The target is a bacterial single-stranded DNA-binding protein.

Target sequence: MATATVAEDRGPEPLNAVQLRGRISAVPQTRELPSGDLVVTFRVAVPRPRRRGGGSRAVVDAIDIACWTARTRGYAVRLAVGDAVEVEGALRRRFFASGDGRVSRYEVEASTLRRPRPVRRG

Starting minibinder: QYYYKYPNESPPPSSPKAKELWYLVKEYNKTKDEKVKKEILKLVKKYPDLKEEDSYNYEYAERLEKEEQ

A model of the two together, with the target as the first chain:
């Protein structure tokens, strides 16, 4: 338990970091905002570990990803459903007016997208 | 593939303040009129609650403010 070899800097720096690995489950979509900014969005299906002796069906989290930079948009538009992807980014809550004007959605704003390395034990 | 030919443009929000921001941002993008930019910045300063009514356009306004050039 006592393995801290160097005092870590535990200052009040904020932390918002997400790492995901999964497969594309929704075709990437390009949206244009009134500013003229483009965003590419897609969805990553991330399976949860199966419980030992548990249910027969896998549980999958579908996580929305948003790409705002030219680099991440360029990568994202080439993705197809079923492609494996590794995402690094930050969790964002976005607010939109829709109907009654009170809608929010959580998404991961991607900073890095890459192809995960293959699993070697298959 | 035809999905990529129909980029979704966010509709204007129903909230009066958020709707005003939405249209000002669209107008600024179209015209680059510095008077419109000043109106955007004044609006978001006056109504900080806009951050929770239209986060994309509010954040855009914050980027405009940081562009002092």
């Amino acid at each position: 338990m006592a393995t801290a070899t160097v005092a870590e800097d535990r200052g009040p720096e904020p932390l918002n970091a997400v790492q995901l690995r999964g497969r594309i489950s929704a075709v990437p979509q390009t949206r244009e905002l009134p500013s003229g900014d483009l965003v590419v969005t897609f969805r990553v299906a991330v399976p949860r570990p199966r419980r030992r002796g548990g249910g027969s069906r896998a549980v999958v989290d579908a996580i929305d990803i948003a790409c705002w930079t030219a680099r991440t948009r360029g990568y994202a538009v080439r993705l197809a459903v079923g492609d494996a992807v590794e995402v690094e980014g930050a969790l964002r809550r976005r607010f939109f007016a829709s109907g009654d004007g009170r809608v929010s959605r959580y998404e991961v704003e991607a900073s890095t997208l890459r192809r995960p390395r293959p699993v070697r034990r298959g | 593939q035809y999905y990529y030919k129909y980029p979704n443009e966010s509709p204007p929000p129903s909230s009066p303040k958020a709707k005003e921001l939405w249209y000002l941002v669209k107008e600024y993008n179209k015209t680059k009129d510095e008077k419109v930019k000043k109106e955007i910045l004044k609006l978001v300063k006056k109504y900080p609650d806009l951050k929770e009514e239209d986060s994309y356009n509010y954040e855009y306004a914050e980027r405009l403010e940081k562009e002092e050039q």

All structures and effects on binding described here are computed predictions, presumably reasonable but never measured.

The first variant, p.Trp22Phe + p.Asn29Val, ranks lower than the starting design, which remains the template until a variant outranks it. Both positions lie in the binder's first helix, where Trp22 rests on target Pro34 and Asn29 on target Ser35. The variant has no reliable pose, so the smaller ring, the lost amide or both may be responsible.

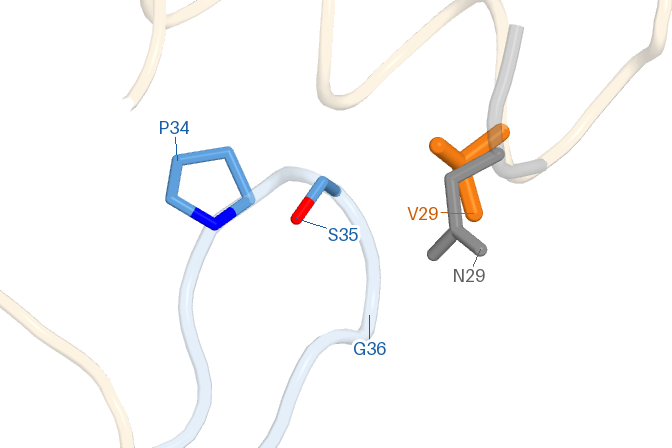
Replacement p.Asn29Val beside target Pro34, Ser35 and Gly36, with the old side chain gray, the new one orange and target residues blue. These views use one predicted model apiece and draw its polar contacts as dashes; the description keeps to bonds found in a majority of the models.

With p.Asn8Asp + p.Glu52Arg, the design ranks far lower. In the template, loop residue Asn8 forms a backbone hydrogen bond with target Glu32, and Glu52 in helix 3 lies against target Phe95. The new placement is uncertain, but Asp8 might repel the target's Glu32, and Arg52 adds positive charge near an arginine-rich surface.

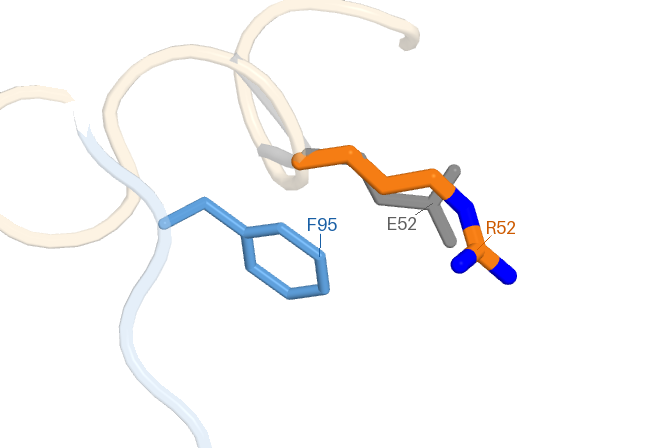
Replacement p.Glu52Arg near target Phe95, overlaid on the template's pose.

Variant p.Tyr4Ile + p.Glu53Val also ranks far lower. The binder's loop residue Tyr4 has no persistent partner, and Glu53 in helix 3 only grazes target Phe95, Phe96 and Ala97. These sparse contacts do not explain why the complex can no longer be modelled with confidence.

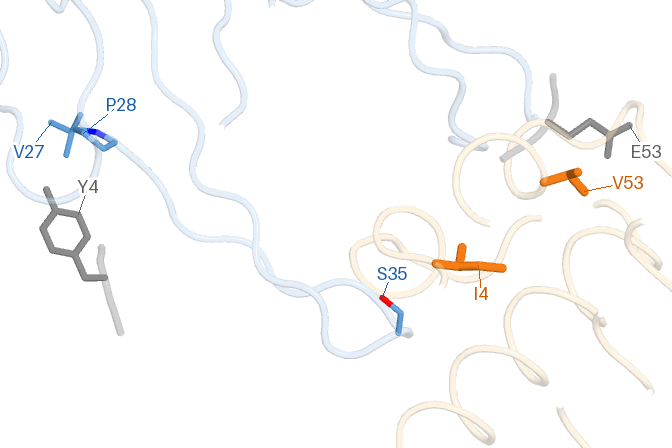
Replacements p.Tyr4Ile + p.Glu53Val on the template's pose, with target Val27, Pro28 and Ser35.

Combining p.Asn8Trp + p.Tyr56Met puts the design much lower. Tyr56, in binder helix 4, nestles against target Leu33, Trp68 and Arg94 and hydrogen bonds to Glu107. Methionine offers neither ring nor hydroxyl, a plausible cost, although the pose is unresolved and the bulky tryptophan at binder position 8 could also matter.

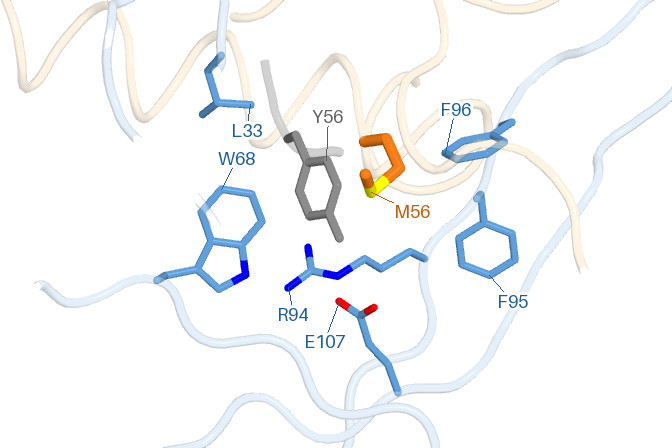
Replacement p.Tyr56Met among target Leu33, Trp68, Arg94 and Glu107.

Next, p.Ser14Asn + p.Asn29Lys ranks lower. The binder's loop residue Ser14 originally hydrogen bonds to the backbone of target Gly99, while Asn29 meets target Ser35. Longer side chains may fit these target loops poorly, but no dependable pose shows how.

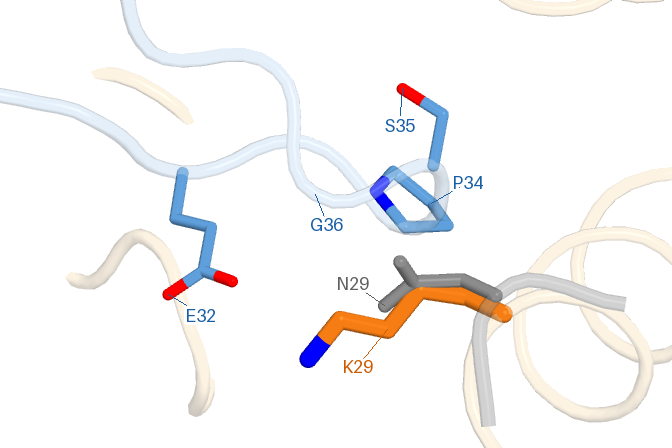
Replacement p.Asn29Lys beside target Glu32, Pro34, Ser35 and Gly36.

The pair p.Asn8Asp + p.Glu52Val comes out lower than the template. It again alters the binder residues facing target Glu32 and Phe95, and again leaves the placement uncertain. The drop is smaller than with Asp8 and Arg52, suggesting that binder position 52 tolerates valine better than arginine in this setting.

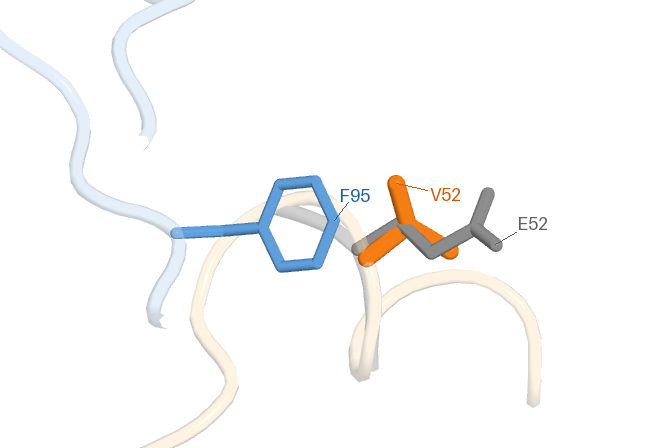
Replacement p.Glu52Val near target Phe95, overlaid on the template's pose.

On its own, p.Ser55Glu ranks lower. Ser55 in binder helix 4 sits against target Phe95 and bonds to its backbone through both main chain and hydroxyl. Glutamate is longer and cannot donate the hydroxyl's hydrogen bond, which may be why no clear pose emerges.

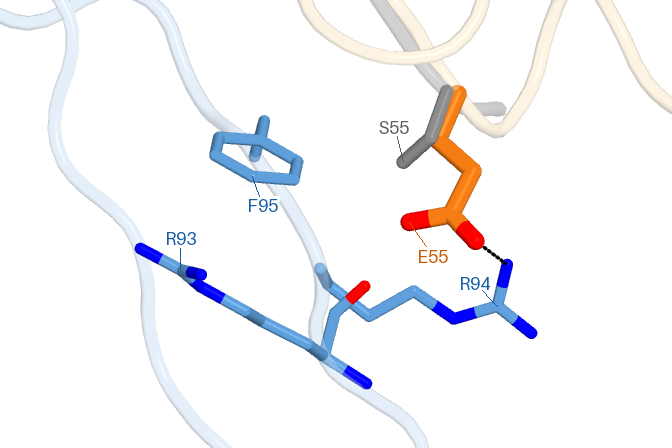
Replacement p.Ser55Glu beside target Arg93, Arg94 and Phe95.

Variant p.Glu53Gln ranks about level with the template and is not kept. Where the binder's Glu53 merely brushes the target, Gln53 forms a backbone hydrogen bond with target Ala97 and leans on Arg102. Binder Asn8 also gains a backbone bond to target Thr30. Additional contacts evidently need not improve predicted binding.

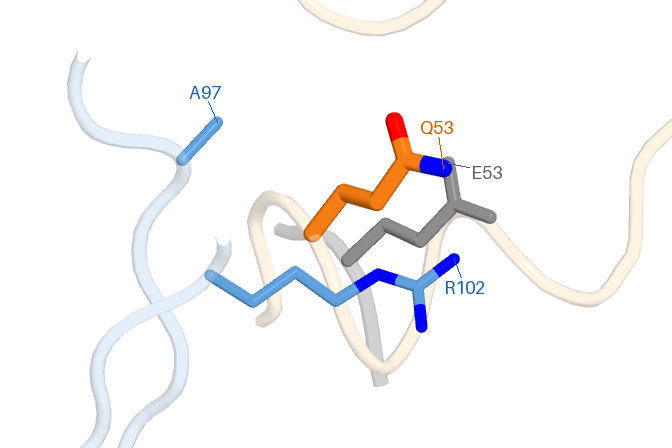
Replacement p.Glu53Gln with target Ala97 and Arg102.

A far lower rank follows p.Ser14Thr + p.Asn57Tyr. Threonine retains the hydroxyl that binder Ser14 offers target Gly99, but adds a methyl branch. Asn57 in binder helix 4 hardly reaches target Pro34, and tyrosine is much larger. Either could cause crowding, though the new contacts cannot be established.

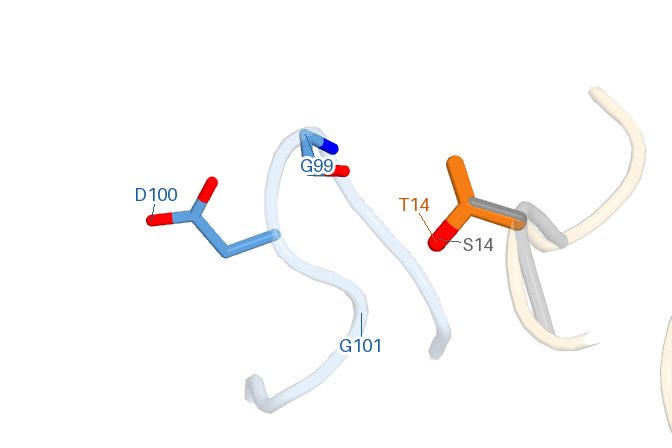
Replacement p.Ser14Thr on the template's pose, near target Gly99, Asp100 and Gly101.

Variant p.Ser14Val + p.Arg63Asn likewise ranks far lower. It removes both the hydroxyl that bonds to target Gly99 and the charge in binder helix 4 that forms a salt bridge with target Asp37. No trustworthy pose remains, and the two losses cannot be separated.

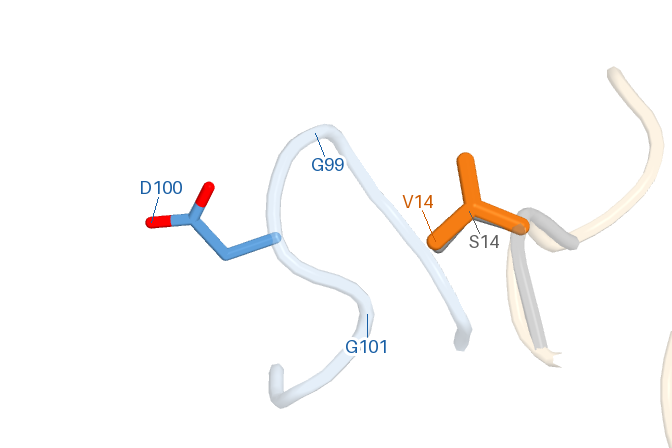
Replacement p.Ser14Val on the template's pose, near target Gly99, Asp100 and Gly101.

The single replacement p.Asn29Leu ranks far lower. Leucine is close in size to the asparagine that touches target Ser35, yet the binder loses its well-defined placement. This suggests that the target loop, with its hydroxyl and backbone groups, prefers a flat, polar neighbour to a branched hydrocarbon.

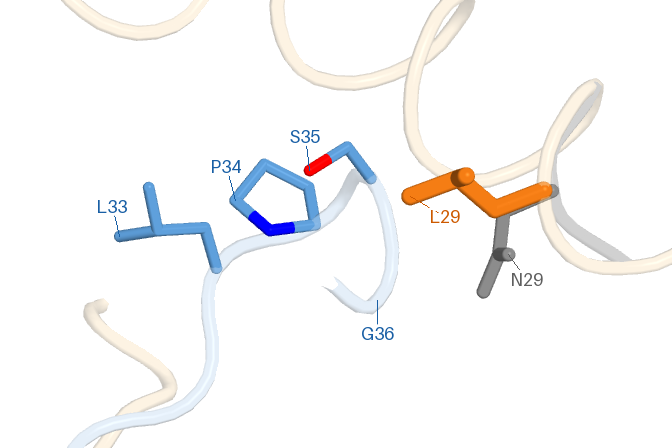
Replacement p.Asn29Leu overlaid on the template's pose, beside target Leu33 through Gly36.

With p.Tyr56Phe + p.Tyr60Met, the rank is much lower. Binder helix 4 loses the hydroxyl that bonds to target Glu107 and the ring that lies on target Ser35. Either loss could matter, and the modelled complex is too uncertain to distinguish them.

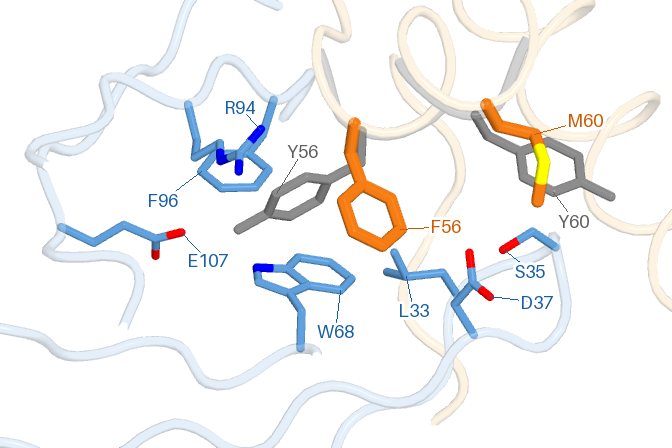
Replacements p.Tyr56Phe + p.Tyr60Met on the template's pose, with target Leu33, Ser35, Trp68 and Glu107.

Variant p.Pro11Glu ranks higher and becomes the template. Neither proline nor glutamate at this loop position holds a steady contact with the target, but the pose shifts. Binder Tyr6 now packs against target Arg31, Leu33 and Val39, while binder Asn8 gives up its backbone bond to target Glu32. The benefit seems indirect: removing proline may let the loop rearrange, or the negative charge may suit this basic target.

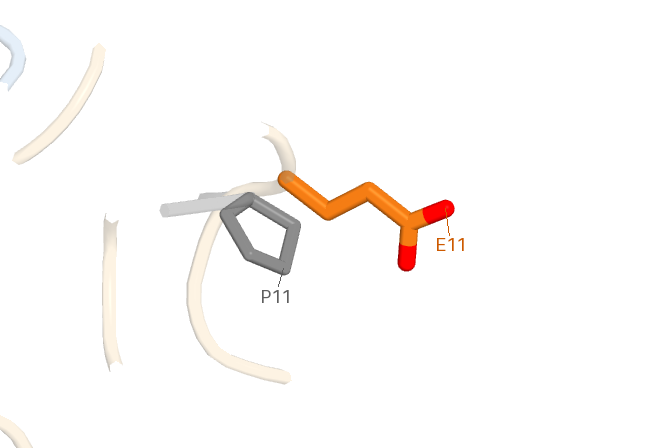
Replacement p.Pro11Glu, with no target residue near enough to draw.

Against this template, p.Ser14Leu ranks far lower. Binder Ser14 by now pairs its backbone with target Ala97, and both touches and hydrogen bonds to target Ser98 and Gly99. With leucine there is no convincing pose. Together with the earlier paired replacements by asparagine, threonine and valine, this suggests a site that needs both small size and a hydroxyl.

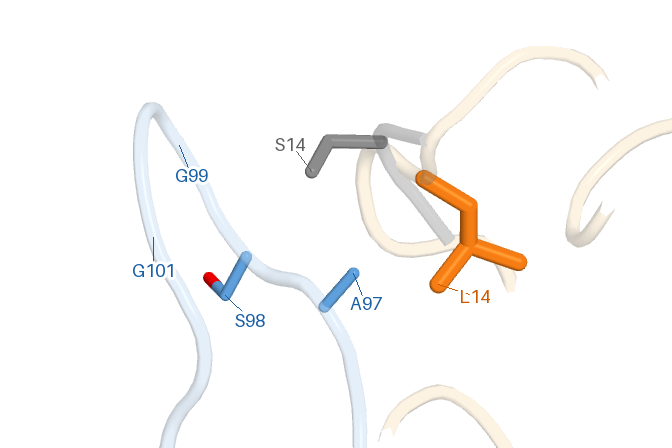
Replacement p.Ser14Leu on the template's pose, beside target Ala97, Ser98, Gly99 and Gly101.

The pair p.Asn29His + p.Glu52Tyr ranks higher, and both replacements are carried forward. Binder His29 keeps the contact with target Ser35, adds a hydrogen bond to its backbone and reaches Gly36, consistent with a preference for flat, polar groups. Binder Tyr52 gives up the salt bridge that Glu52 makes with target Arg102 in the shifted pose, but packs against both that arginine and target Phe95. An aromatic ring can suit both neighbours. Elsewhere, binder Tyr4 loses a backbone hydrogen bond to target Arg31. Neither replacement can be credited alone.

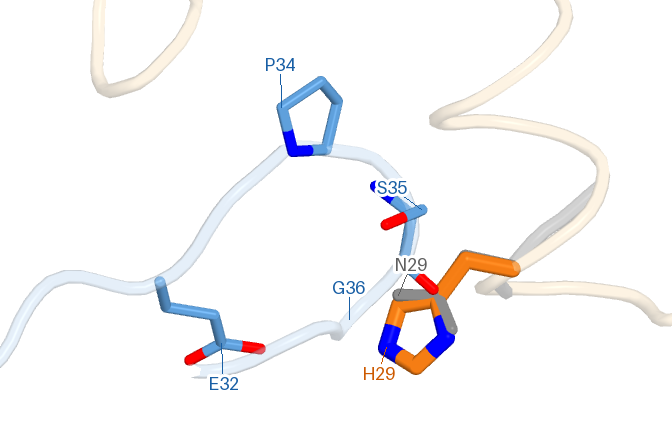
Replacement p.Asn29His beside target Glu32, Pro34, Ser35 and Gly36.

Variant p.Tyr6Trp + p.Glu9Pro ranks higher and takes over as the template. Before the change, binder Tyr6 touches target Arg31, Leu33, Val39, Thr41, Trp68 and Glu107, with hydrogen bonds to Arg94 and Glu107. Trp6 instead lies across the target strands carrying Arg94 to Phe96 and Val103 to Arg105, a surface that plausibly suits a broad indole ring. Binder position 9 exchanges a salt bridge with target Arg31 for proline packing against target Leu33, and may also stiffen the loop.

The neighbours adjust too. Binder Pro7 moves from target Arg105 to Ser98 and Val103, binder Asn8 settles against target Arg31, and binder Tyr56 loses the hydrogen bonds it makes to target Ser35 and Asp37 in the preceding template. The gain belongs to the two replacements together.

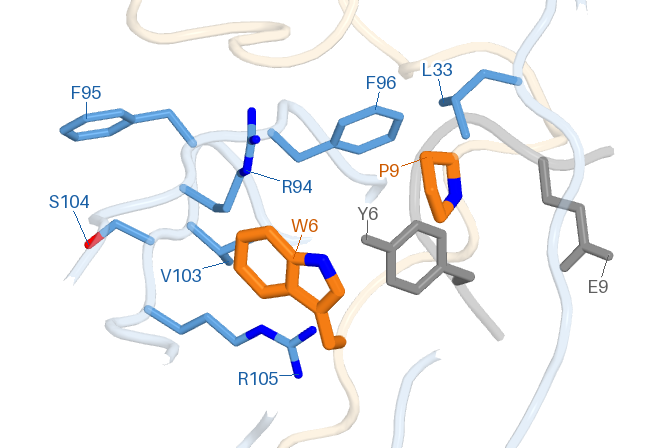
Replacements p.Tyr6Trp + p.Glu9Pro with target Leu33, Arg94 to Phe96 and Val103 to Arg105, the old binder overlaid on the new pose.

The best design overall carries p.Tyr6Trp + p.Glu9Pro + p.Pro11Glu + p.Asn29His + p.Glu52Tyr. It ranks far higher than the start, and its interface is predicted with confidence.

Final minibinder: QYYYKWPNPSEPPSSPKAKELWYLVKEYHKTKDEKVKKEILKLVKKYPDLKYEDSYNYEYAERLEKEEQ

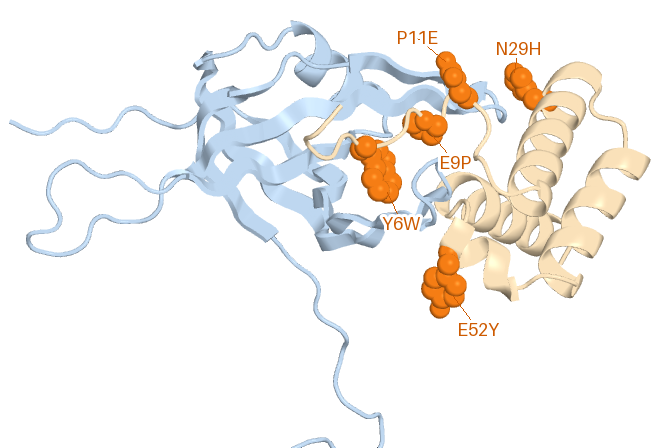
The whole final complex, with the target pale blue, the binder pale orange and side chains that differ from the start as orange spheres.

The predictions favor a binder that holds two regions of this target. Along the target strands and turn from Arg94 to Arg105, they favor aromatic side chains at binder positions 6, 52 and 56, with small serines at 14 and 55 bonding to the target's backbone. Around target Leu33 to Gly36, the favored design packs with Pro9, Trp22, Val25, Lys26 and Tyr60, and places a flat, polar histidine at 29. Binder Glu59 and Arg63 supply charges complementary to target Arg94 and Asp37, and glutamate is preferred to proline at binder position 11 despite making no steady contact.

The clearest things to avoid in the binder, each seen in isolation, are leucine at 14 or 29 and glutamate at 55. Paired replacements argue more tentatively against giving up Trp22, Tyr56, Tyr60 or Arg63, or putting aspartate or tryptophan at 8. Overall, predicted binding is best with rings against the target's strand surfaces and closely fitting polar groups against its exposed backbone.